Q: How does an antibody grip a surface that mixes aromatic rings and positive charges with small residues that leave the backbone exposed? That is the problem posed by this site on an F5/8 type C domain-containing protein from an unclassified Emticicia.

The target sequence is: MKKLLTTITFLVISIGAMAQAKLKPTPTTGLLTNASYAYASVYAPIKSTGFSPTAVTIQLNLAKGTGTPAGYASIQGSVDGISYEKIGTDSVAISNTTTQLKIWKLTTHAYPWYRVRLIGSGTQSTAFNAWIHVN

The starting antibody Fv, with heavy and light variable domains, is: VH: QVQLQQSGAELVKPGASVKISCKASGYTFTDYNINWVKQRPGKGLEWIGQIYPKDGKTNYNGKFKGKATLTADKSSSTAYMQFSSLTSEDSAVYFCARRGNPYTFGLYYWGQGTTLTVSS VL: DIQMTQTTSSLSASLGDRVSISCRASQDIDHDVNWYQQKPDGTVKLLIHYTDKLQSGVPSRFSGSGFGTDYSLTITNLEQEDIATYFCQQYYDRSWTFGAGTKLEIK

Here is the predicted structure of the unmutated complex.
Amino acid sequence: MKKLLTTITFLVISIGAMAQAKLKPTPTTGLLTNASYAYASVYAPIKSTGFSPTAVTIQLNLAKGTGTPAGYASIQGSVDGISYEKIGTDSVAISNTTTQLKIWKLTTHAYPWYRVRLIGSGTQSTAFNAWIHVN
Amino acid sequence: QVQLQQSGAELVKPGASVKISCKASGYTFTDYNINWVKQRPGKGLEWIGQIYPKDGKTNYNGKFKGKATLTADKSSSTAYMQFSSLTSEDSAVYFCARRGNPYTFGLYYWGQGTTLTVSS
Amino acid sequence: DIQMTQTTSSLSASLGDRVSISCRASQDIDHDVNWYQQKPDGTVKLLIHYTDKLQSGVPSRFSGSGFGTDYSLTITNLEQEDIATYFCQQYYDRSWTFGAGTKLEIK
């Protein structure tokens, strides 16, 4: 029997005011390594008080550590926090640069769960950090 | 120039253990994962797992966890896959394989395969 | 695990024909598909990575396409050397999986 309880950490965002939160990394080191899969996730529900946010912004920062960064990143949404689907068609190739920034801007807040999905194909130690802003 | 040379065919009895080798040449062995793939006669391919020789970290297909053990010897540039408690279902051809470059997950370099026969 | 289904297990075609080999994933895999050729002698060769990126040294008569759950490999102007079994493979998640293969025979 496999238990995944310790690998999922939730960040609850209050909806109804402008809110900014850092997405929780998996692995907790926040490092994208050789031939690895990583995520940055957040729980950002909409309260049923009549308020409806109209925009979501997700930012990803990458910082080169060692090696040759390579791979790609995209954003995903989920209703249940388990099954995710890609949001839109945008993804970004991970560049072999000292730093890299990607911002995704969404015109609707459609999911209680968001994450950045990162696939690291390079021999690398790339730090990743992500943030969400709900308007 | 990159080559993956596997050990020869094995004929073993049920319950035995076997260790298959994959000797790498033509590149820096510690720079790339070695992947292992199973193919039963007339069947498709199954990914068994991978090992990163630099630090010995492994990832296994859950179906093979506890069945296969992946190791690597940096000094001889050789990866190993060991099976224990063999059954007839383990009879297959086993490949080692490596990605073509650090920008893709495509397995470009393949060993010649090692045939394992488990029979009474 | 993500299942990769190749419903056609074998396919017969003539030299010069155009054939397409289908592969369906059990979920959206966002173009994370490779294609492999296994010759009758057992030799395995990477043909295509990331849905449609032709590997260096592979003839241009091979091509790939697809999105979401549905992917295909197309071979035009079939040649004798194309007798082989063709496998799709997903790498969307850590538990990489292959299709069961489509055996191509030339009559």

A: Such a surface offers nonpolar packing, charge pairing and hydrogen bonds, each with its own geometry. The structures and binding changes here are computer predictions, not laboratory measurements. Antibody residues are labelled heavy or light, and numbering runs sequentially along each chain.

Q: Consider heavy Pro102Thr, in CDR-H3. Does it raise, lower or preserve binding to the target?

A: It raises predicted binding, and the mutation is kept. The proline hydrogen-bonds through its backbone to Ser121 and Gly122 in a target loop, and rests against Gly122. Threonine retains only the bond to Ser121, so the contacts do not explain the gain.

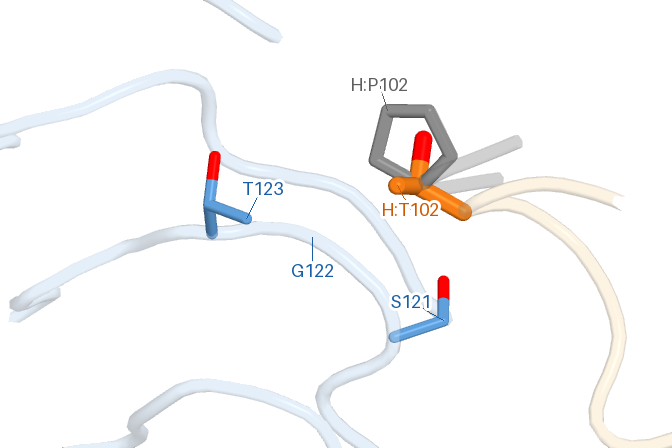
Heavy Pro102Thr beside target Ser121, Gly122 and Thr123, with the old side chain gray, the new one orange and target residues blue. Only one of the repeated predictions is pictured each time, with dashes for its possible hydrogen bonds; the text goes by what most predictions agree on, which may be fewer bonds.

Q: Does light Asp32Glu, in CDR-L1, give the target a stronger partner than the best design so far?

A: Yes, a stronger one in the prediction, and it is carried forward. Both acids form a hydrogen bond with target Tyr72 and a salt bridge with target Arg117. Glutamate, longer by a methylene, also lies against Tyr72. The extra reach plausibly adds packing without sacrificing the charge pair.

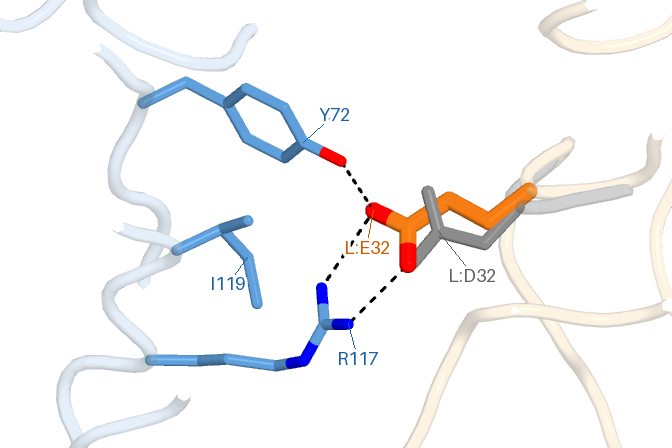
Light Asp32Glu with target Tyr72, Arg117 and Ile119.

Q: Which direction does binding move with heavy Tyr52Asp, in CDR-H2?

A: Nowhere; predicted binding stays about flat, so tyrosine remains. Its ring leans on target Asn34, which the shorter aspartate hardly reaches. Meanwhile, the backbone of heavy Asp31 gains a hydrogen bond to that asparagine, and heavy Phe105 loses contact with target Tyr37. These changes may offset each other.

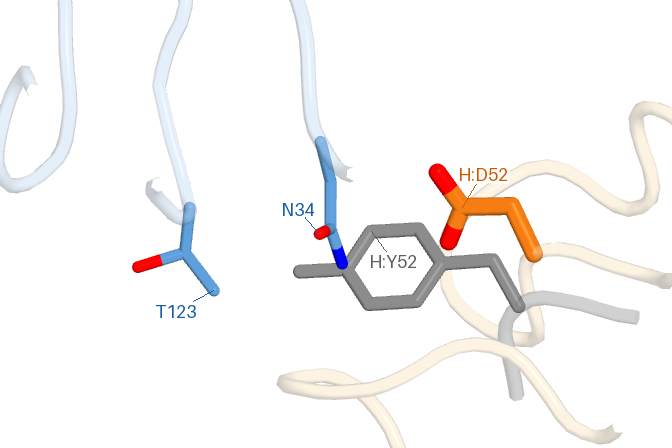
Heavy Tyr52Asp with target Asn34 and Thr123.

Q: Is binding diminished in the heavy Thr102Gly variant?

A: Yes, predicted binding is greatly diminished, and threonine stays. The backbone hydrogen bond to target Ser121 disappears, leaving only a glancing contact. Glycine allows a backbone much more freedom, so it may leave CDR-H3 too loose to hold its shape against the target loop.

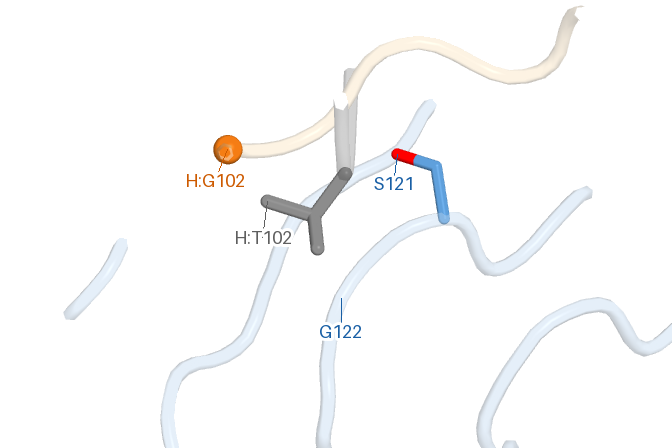
Heavy Thr102Gly with target Ser121 and Gly122.

Q: Is heavy Thr102Tyr likely to be harmful to binding?

A: Yes, it is predicted to be harmful, and it is dropped. Tyrosine preserves the backbone bond to target Ser121 and adds packing against target Thr68, Gly122 and Thr123. More contact is evidently not enough. With proline, glycine and tyrosine all behind threonine, one reading is that this position suits a compact side chain on a backbone that is neither locked nor floppy.

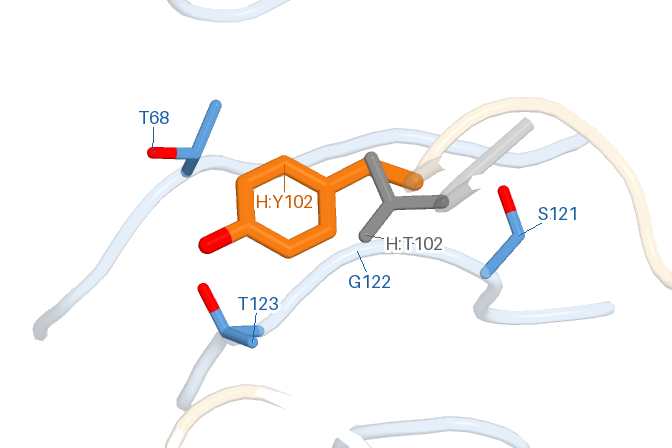
Heavy Thr102Tyr with target Thr68, Ser121, Gly122 and Thr123.

Q: True or false: light Tyr92Leu, in CDR-L3, would outperform the best design so far in binding the target.

A: False, it is predicted to underperform by a wide margin, so tyrosine stays. Tyrosine hydrogen-bonds to target Gln76 and lies against target Arg117, while its backbone bonds to that arginine. Leucine keeps only the backbone bond. A new backbone bond from light Asp93 to target Tyr37 apparently cannot make up for losing both ring and hydroxyl.

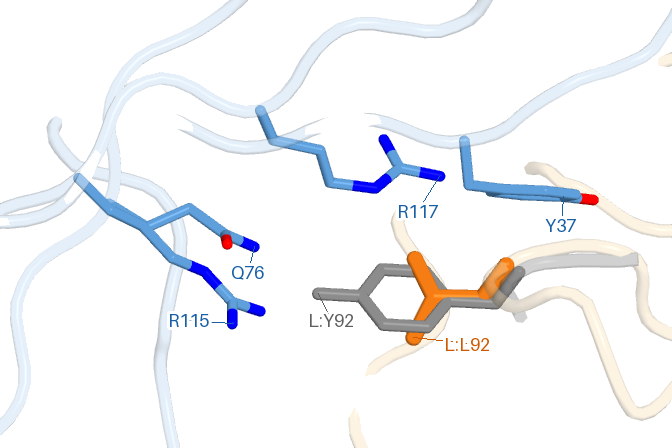
Light Tyr92Leu with target Tyr37, Gln76, Arg115 and Arg117.

Q: Consider light Arg94Tyr, in the same loop. Does it raise, lower or preserve binding?

A: It roughly preserves computed binding, and arginine is retained. Both side chains rest on target Tyr37. Tyrosine also touches target Ser36 and hydrogen-bonds to the Tyr37 backbone, but heavy Phe105 loses its own contact with Tyr37. The trial looks like an even trade.

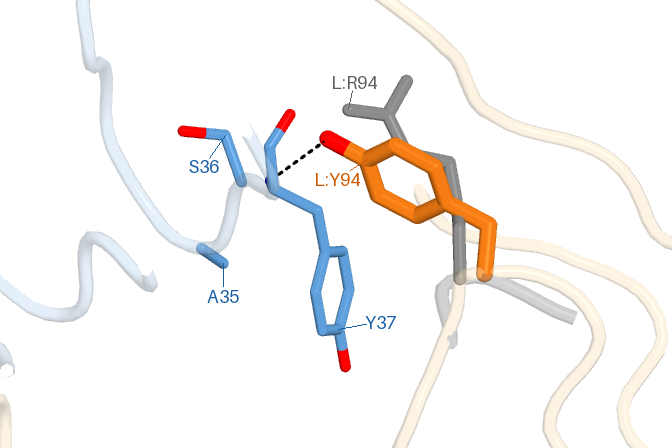
Light Arg94Tyr with target Ala35, Ser36 and Tyr37.

Q: Does light Asp30Glu, in CDR-L1, make a stronger partner than the best design so far?

A: No, the prediction is for an equivalent one, and aspartate remains. Aspartate sits against target Lys86 in a salt bridge. Glutamate instead pairs with target Arg117 and hydrogen-bonds to target Gln76, while heavy Phe105 gains contact with target Gly120. With lysine and arginine both nearby, an acid of either length seems able to find a partner.

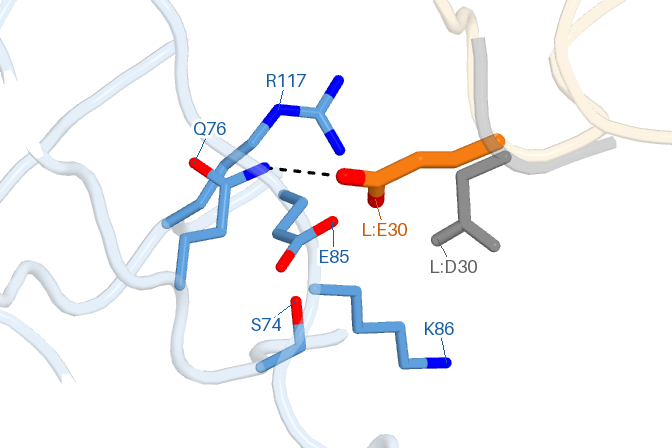
Light Asp30Glu with target Gln76, Lys86 and Arg117.

Q: Which way does binding move with light Trp96Ile, in CDR-L3?

A: Sharply downward in the prediction, so tryptophan stays. Its indole hydrogen-bonds to target Tyr37, whereas isoleucine has no side-chain donor and only grazes that residue. Heavy Phe105 also loses its packing against target Ala35 and Tyr37, suggesting that the bulky tryptophan helps seat the heavy-chain loop as well.

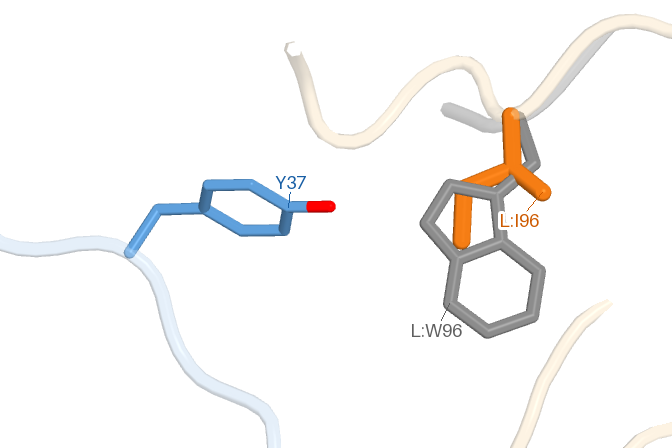
Light Trp96Ile with target Tyr37.

Q: Is binding diminished with heavy Phe105Thr, in CDR-H3?

A: Yes, severely, according to the prediction, and the mutation is discarded. Phenylalanine spans target Ala35, Tyr37, Ile119 and Ser121, a largely nonpolar patch. The threonine variant cannot be placed reliably on the target, so its contacts are unknown. A small polar side chain probably cannot cover that patch.

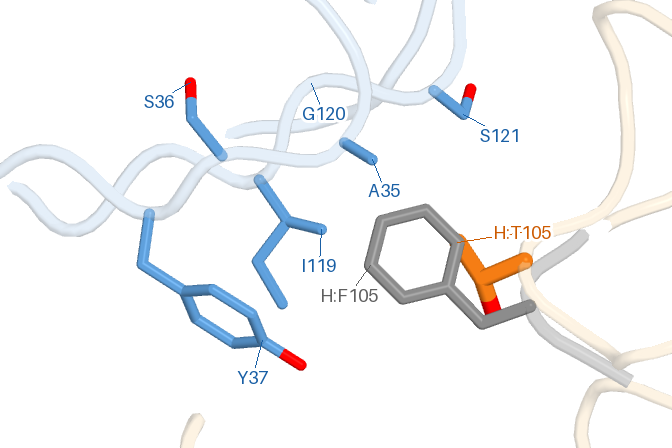
Heavy Phe105Thr with target Ala35, Tyr37, Ile119 and Ser121.

Q: Is heavy Phe105Tyr likely to harm binding?

A: Yes, the predicted harm is large, and phenylalanine stays. Tyrosine hydrogen-bonds to the backbone of target Ile119 and Gly120 and packs against both and Ser121, but gives up target Ala35 and Tyr37. Heavy Tyr103 also comes away from target Ala70. Accommodating the hydroxyl may pull the ring out of its seat, at a cost the new bonds do not repay.

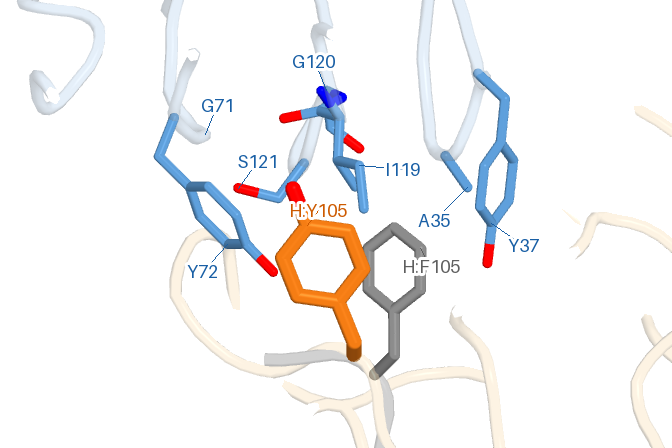
Heavy Phe105Tyr with target Ala35, Tyr37, Ile119, Gly120 and Ser121.

Q: True or false: heavy Phe105Leu would outperform the best design so far.

A: False, its modelled binding falls far short, and it is set aside. Leucine touches the same target residues as phenylalanine, but its neighbors rearrange. The backbone bond to target Ser121 passes from heavy Thr102 to heavy Tyr103, which trades target Ala70 for Tyr72, and heavy Asp31 meets target Thr123. These contacts do not readily explain the loss. Together, the substitutions suggest that heavy position 105 needs a flat ring without a polar tip.

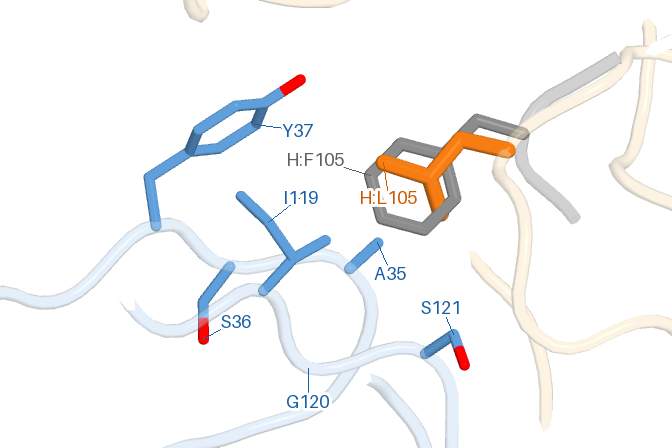
Heavy Phe105Leu with target Ala35, Tyr37, Ile119 and Ser121.

Q: Consider light Asp30Lys. Does it raise, lower or preserve binding?

A: It lowers predicted binding steeply, so aspartate stays. The mutation removes the acid that pairs with target Lys86, and no dependable bound arrangement emerges. Repulsion from target Lys86 and Arg117 is a reasonable inference, since glutamate, which keeps the negative charge, is tolerated here.

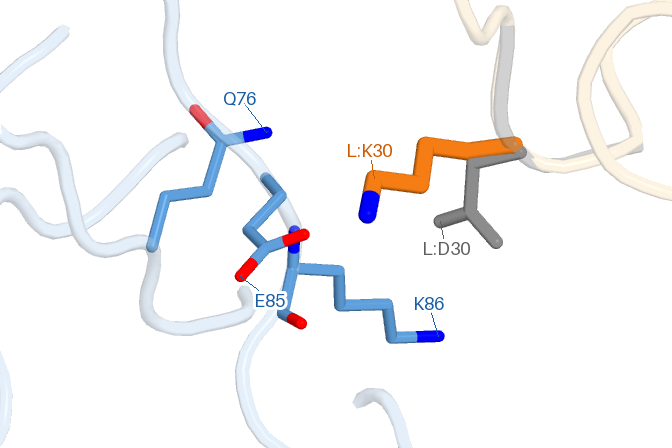
Light Asp30Lys, laid onto the earlier design's pose, with target Gln76, Glu85 and Lys86.

Q: Does heavy Tyr103Val, in CDR-H3, give the target a stronger partner?

A: No, a weaker one is predicted, and it is not kept. Tyrosine rests against Ala70 in a target loop. Valine loses that contact and makes a backbone hydrogen bond to target Ser121, which apparently does not compensate for the missing packing.

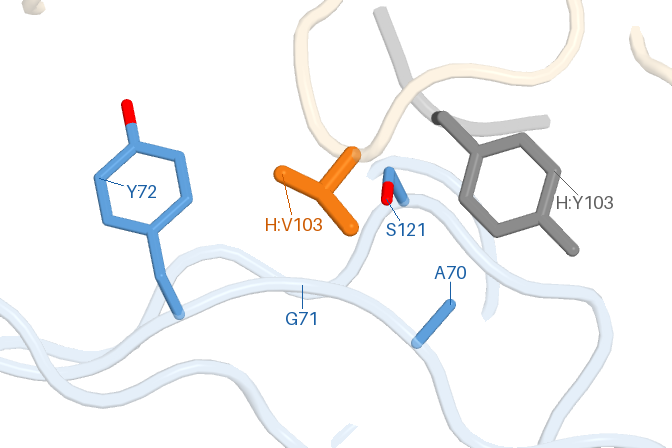
Heavy Tyr103Val with target Ala70, Gly71, Tyr72 and Ser121.

Q: Which direction does binding move with heavy Tyr103Asn?

A: Downward, as computed, leaving the best design so far unchanged. Asparagine only brushes target Ala70 and Ser121, and heavy Thr102 loses its backbone bond to that serine. A polar amide is probably a poor substitute for a ring against alanine's methyl group.

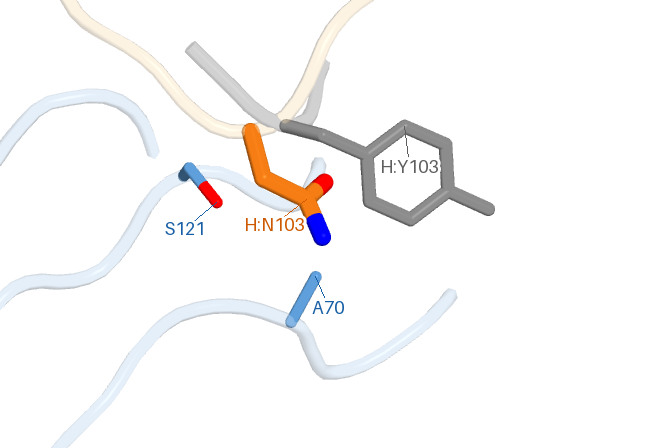
Heavy Tyr103Asn with target Ala70 and Ser121.

Q: Is binding diminished in the heavy Tyr103Pro variant?

A: No, predicted binding is enhanced, and proline is carried forward. It keeps contact with target Ala70, packs against target Ser121 and takes over the backbone bond to that serine from heavy Thr102. Heavy Arg99 and the backbone of heavy Asp31 gain hydrogen bonds to target Thr123, and heavy Phe105 reaches target Gly120. Valine also bonds to Ser121, so that bond alone is not the explanation. Proline's rigid ring may shape the loop so that bonding and packing can coexist.

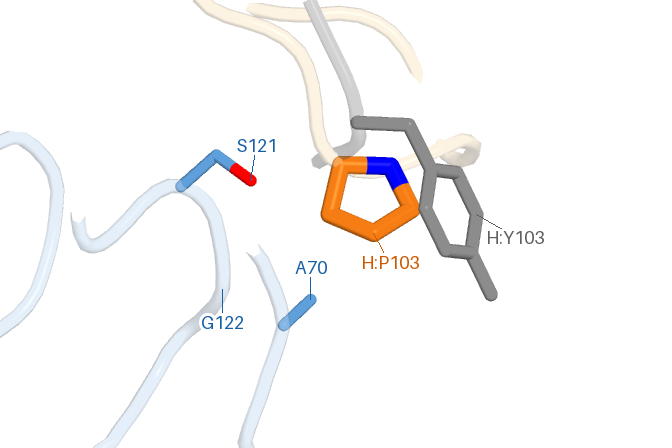
Heavy Tyr103Pro with target Ala70, Ser121 and Gly122.

Q: Is heavy Tyr108Asp, also in CDR-H3, likely to be harmful?

A: Yes, very harmful to predicted binding, so tyrosine stays. Neither residue makes steady contact with the target. Yet hydrogen bonds vanish between heavy Asp31 and target Thr123, heavy Asn33 and target Asn34, and heavy Gln50 and target Ala35, while heavy Phe105 gains contact with target Tyr72. The tyrosine may support the heavy-chain loops from within the antibody, a role a small charged residue would fill poorly.

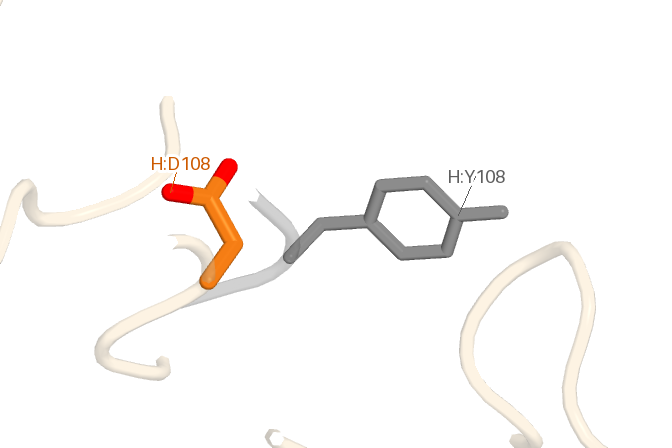
Heavy Tyr108Asp, with no target residue close enough to be drawn.

Q: Which design is best overall?

A: The one combining heavy Pro102Thr/Tyr103Pro with light Asp32Glu. It is predicted to bind far better than the starting design, and its interface is modelled with confidence.

Its sequence is: VH: QVQLQQSGAELVKPGASVKISCKASGYTFTDYNINWVKQRPGKGLEWIGQIYPKDGKTNYNGKFKGKATLTADKSSSTAYMQFSSLTSEDSAVYFCARRGNTPTFGLYYWGQGTTLTVSS VL: DIQMTQTTSSLSASLGDRVSISCRASQDIDHEVNWYQQKPDGTVKLLIHYTDKLQSGVPSRFSGSGFGTDYSLTITNLEQEDIATYFCQQYYDRSWTFGAGTKLEIK

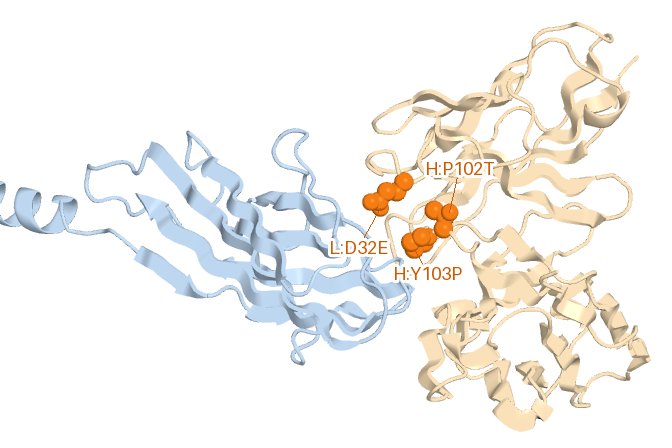
The whole final complex, with the target pale blue, the antibody pale orange and side chains that differ from the start as orange spheres.

Q: What does this target want from a binder?

A: The predictions favor an aromatic core: heavy Phe105 on the patch around target Ala35, Tyr37 and Ile119, light Trp96 bonding to target Tyr37, and light Tyr92 engaging target Gln76 and Arg117. Beside it they favor acids facing target Lys86 and Arg117, with either aspartate or glutamate at light 30 and the longer glutamate at light 32. Along the target loop around Ser121, they prefer threonine at heavy 102 and proline at heavy 103, probably for the backbone shape these allow. Heavy 52 and light 94 each tolerate the one alternative tried.

They argue against a positive charge at light 30, glycine or tyrosine at heavy 102, and valine or asparagine at heavy 103. They also disfavor swapping the core rings for smaller side chains, adding even a hydroxyl to heavy Phe105, or treating heavy Tyr108 as dispensable because it lacks steady contact with the target.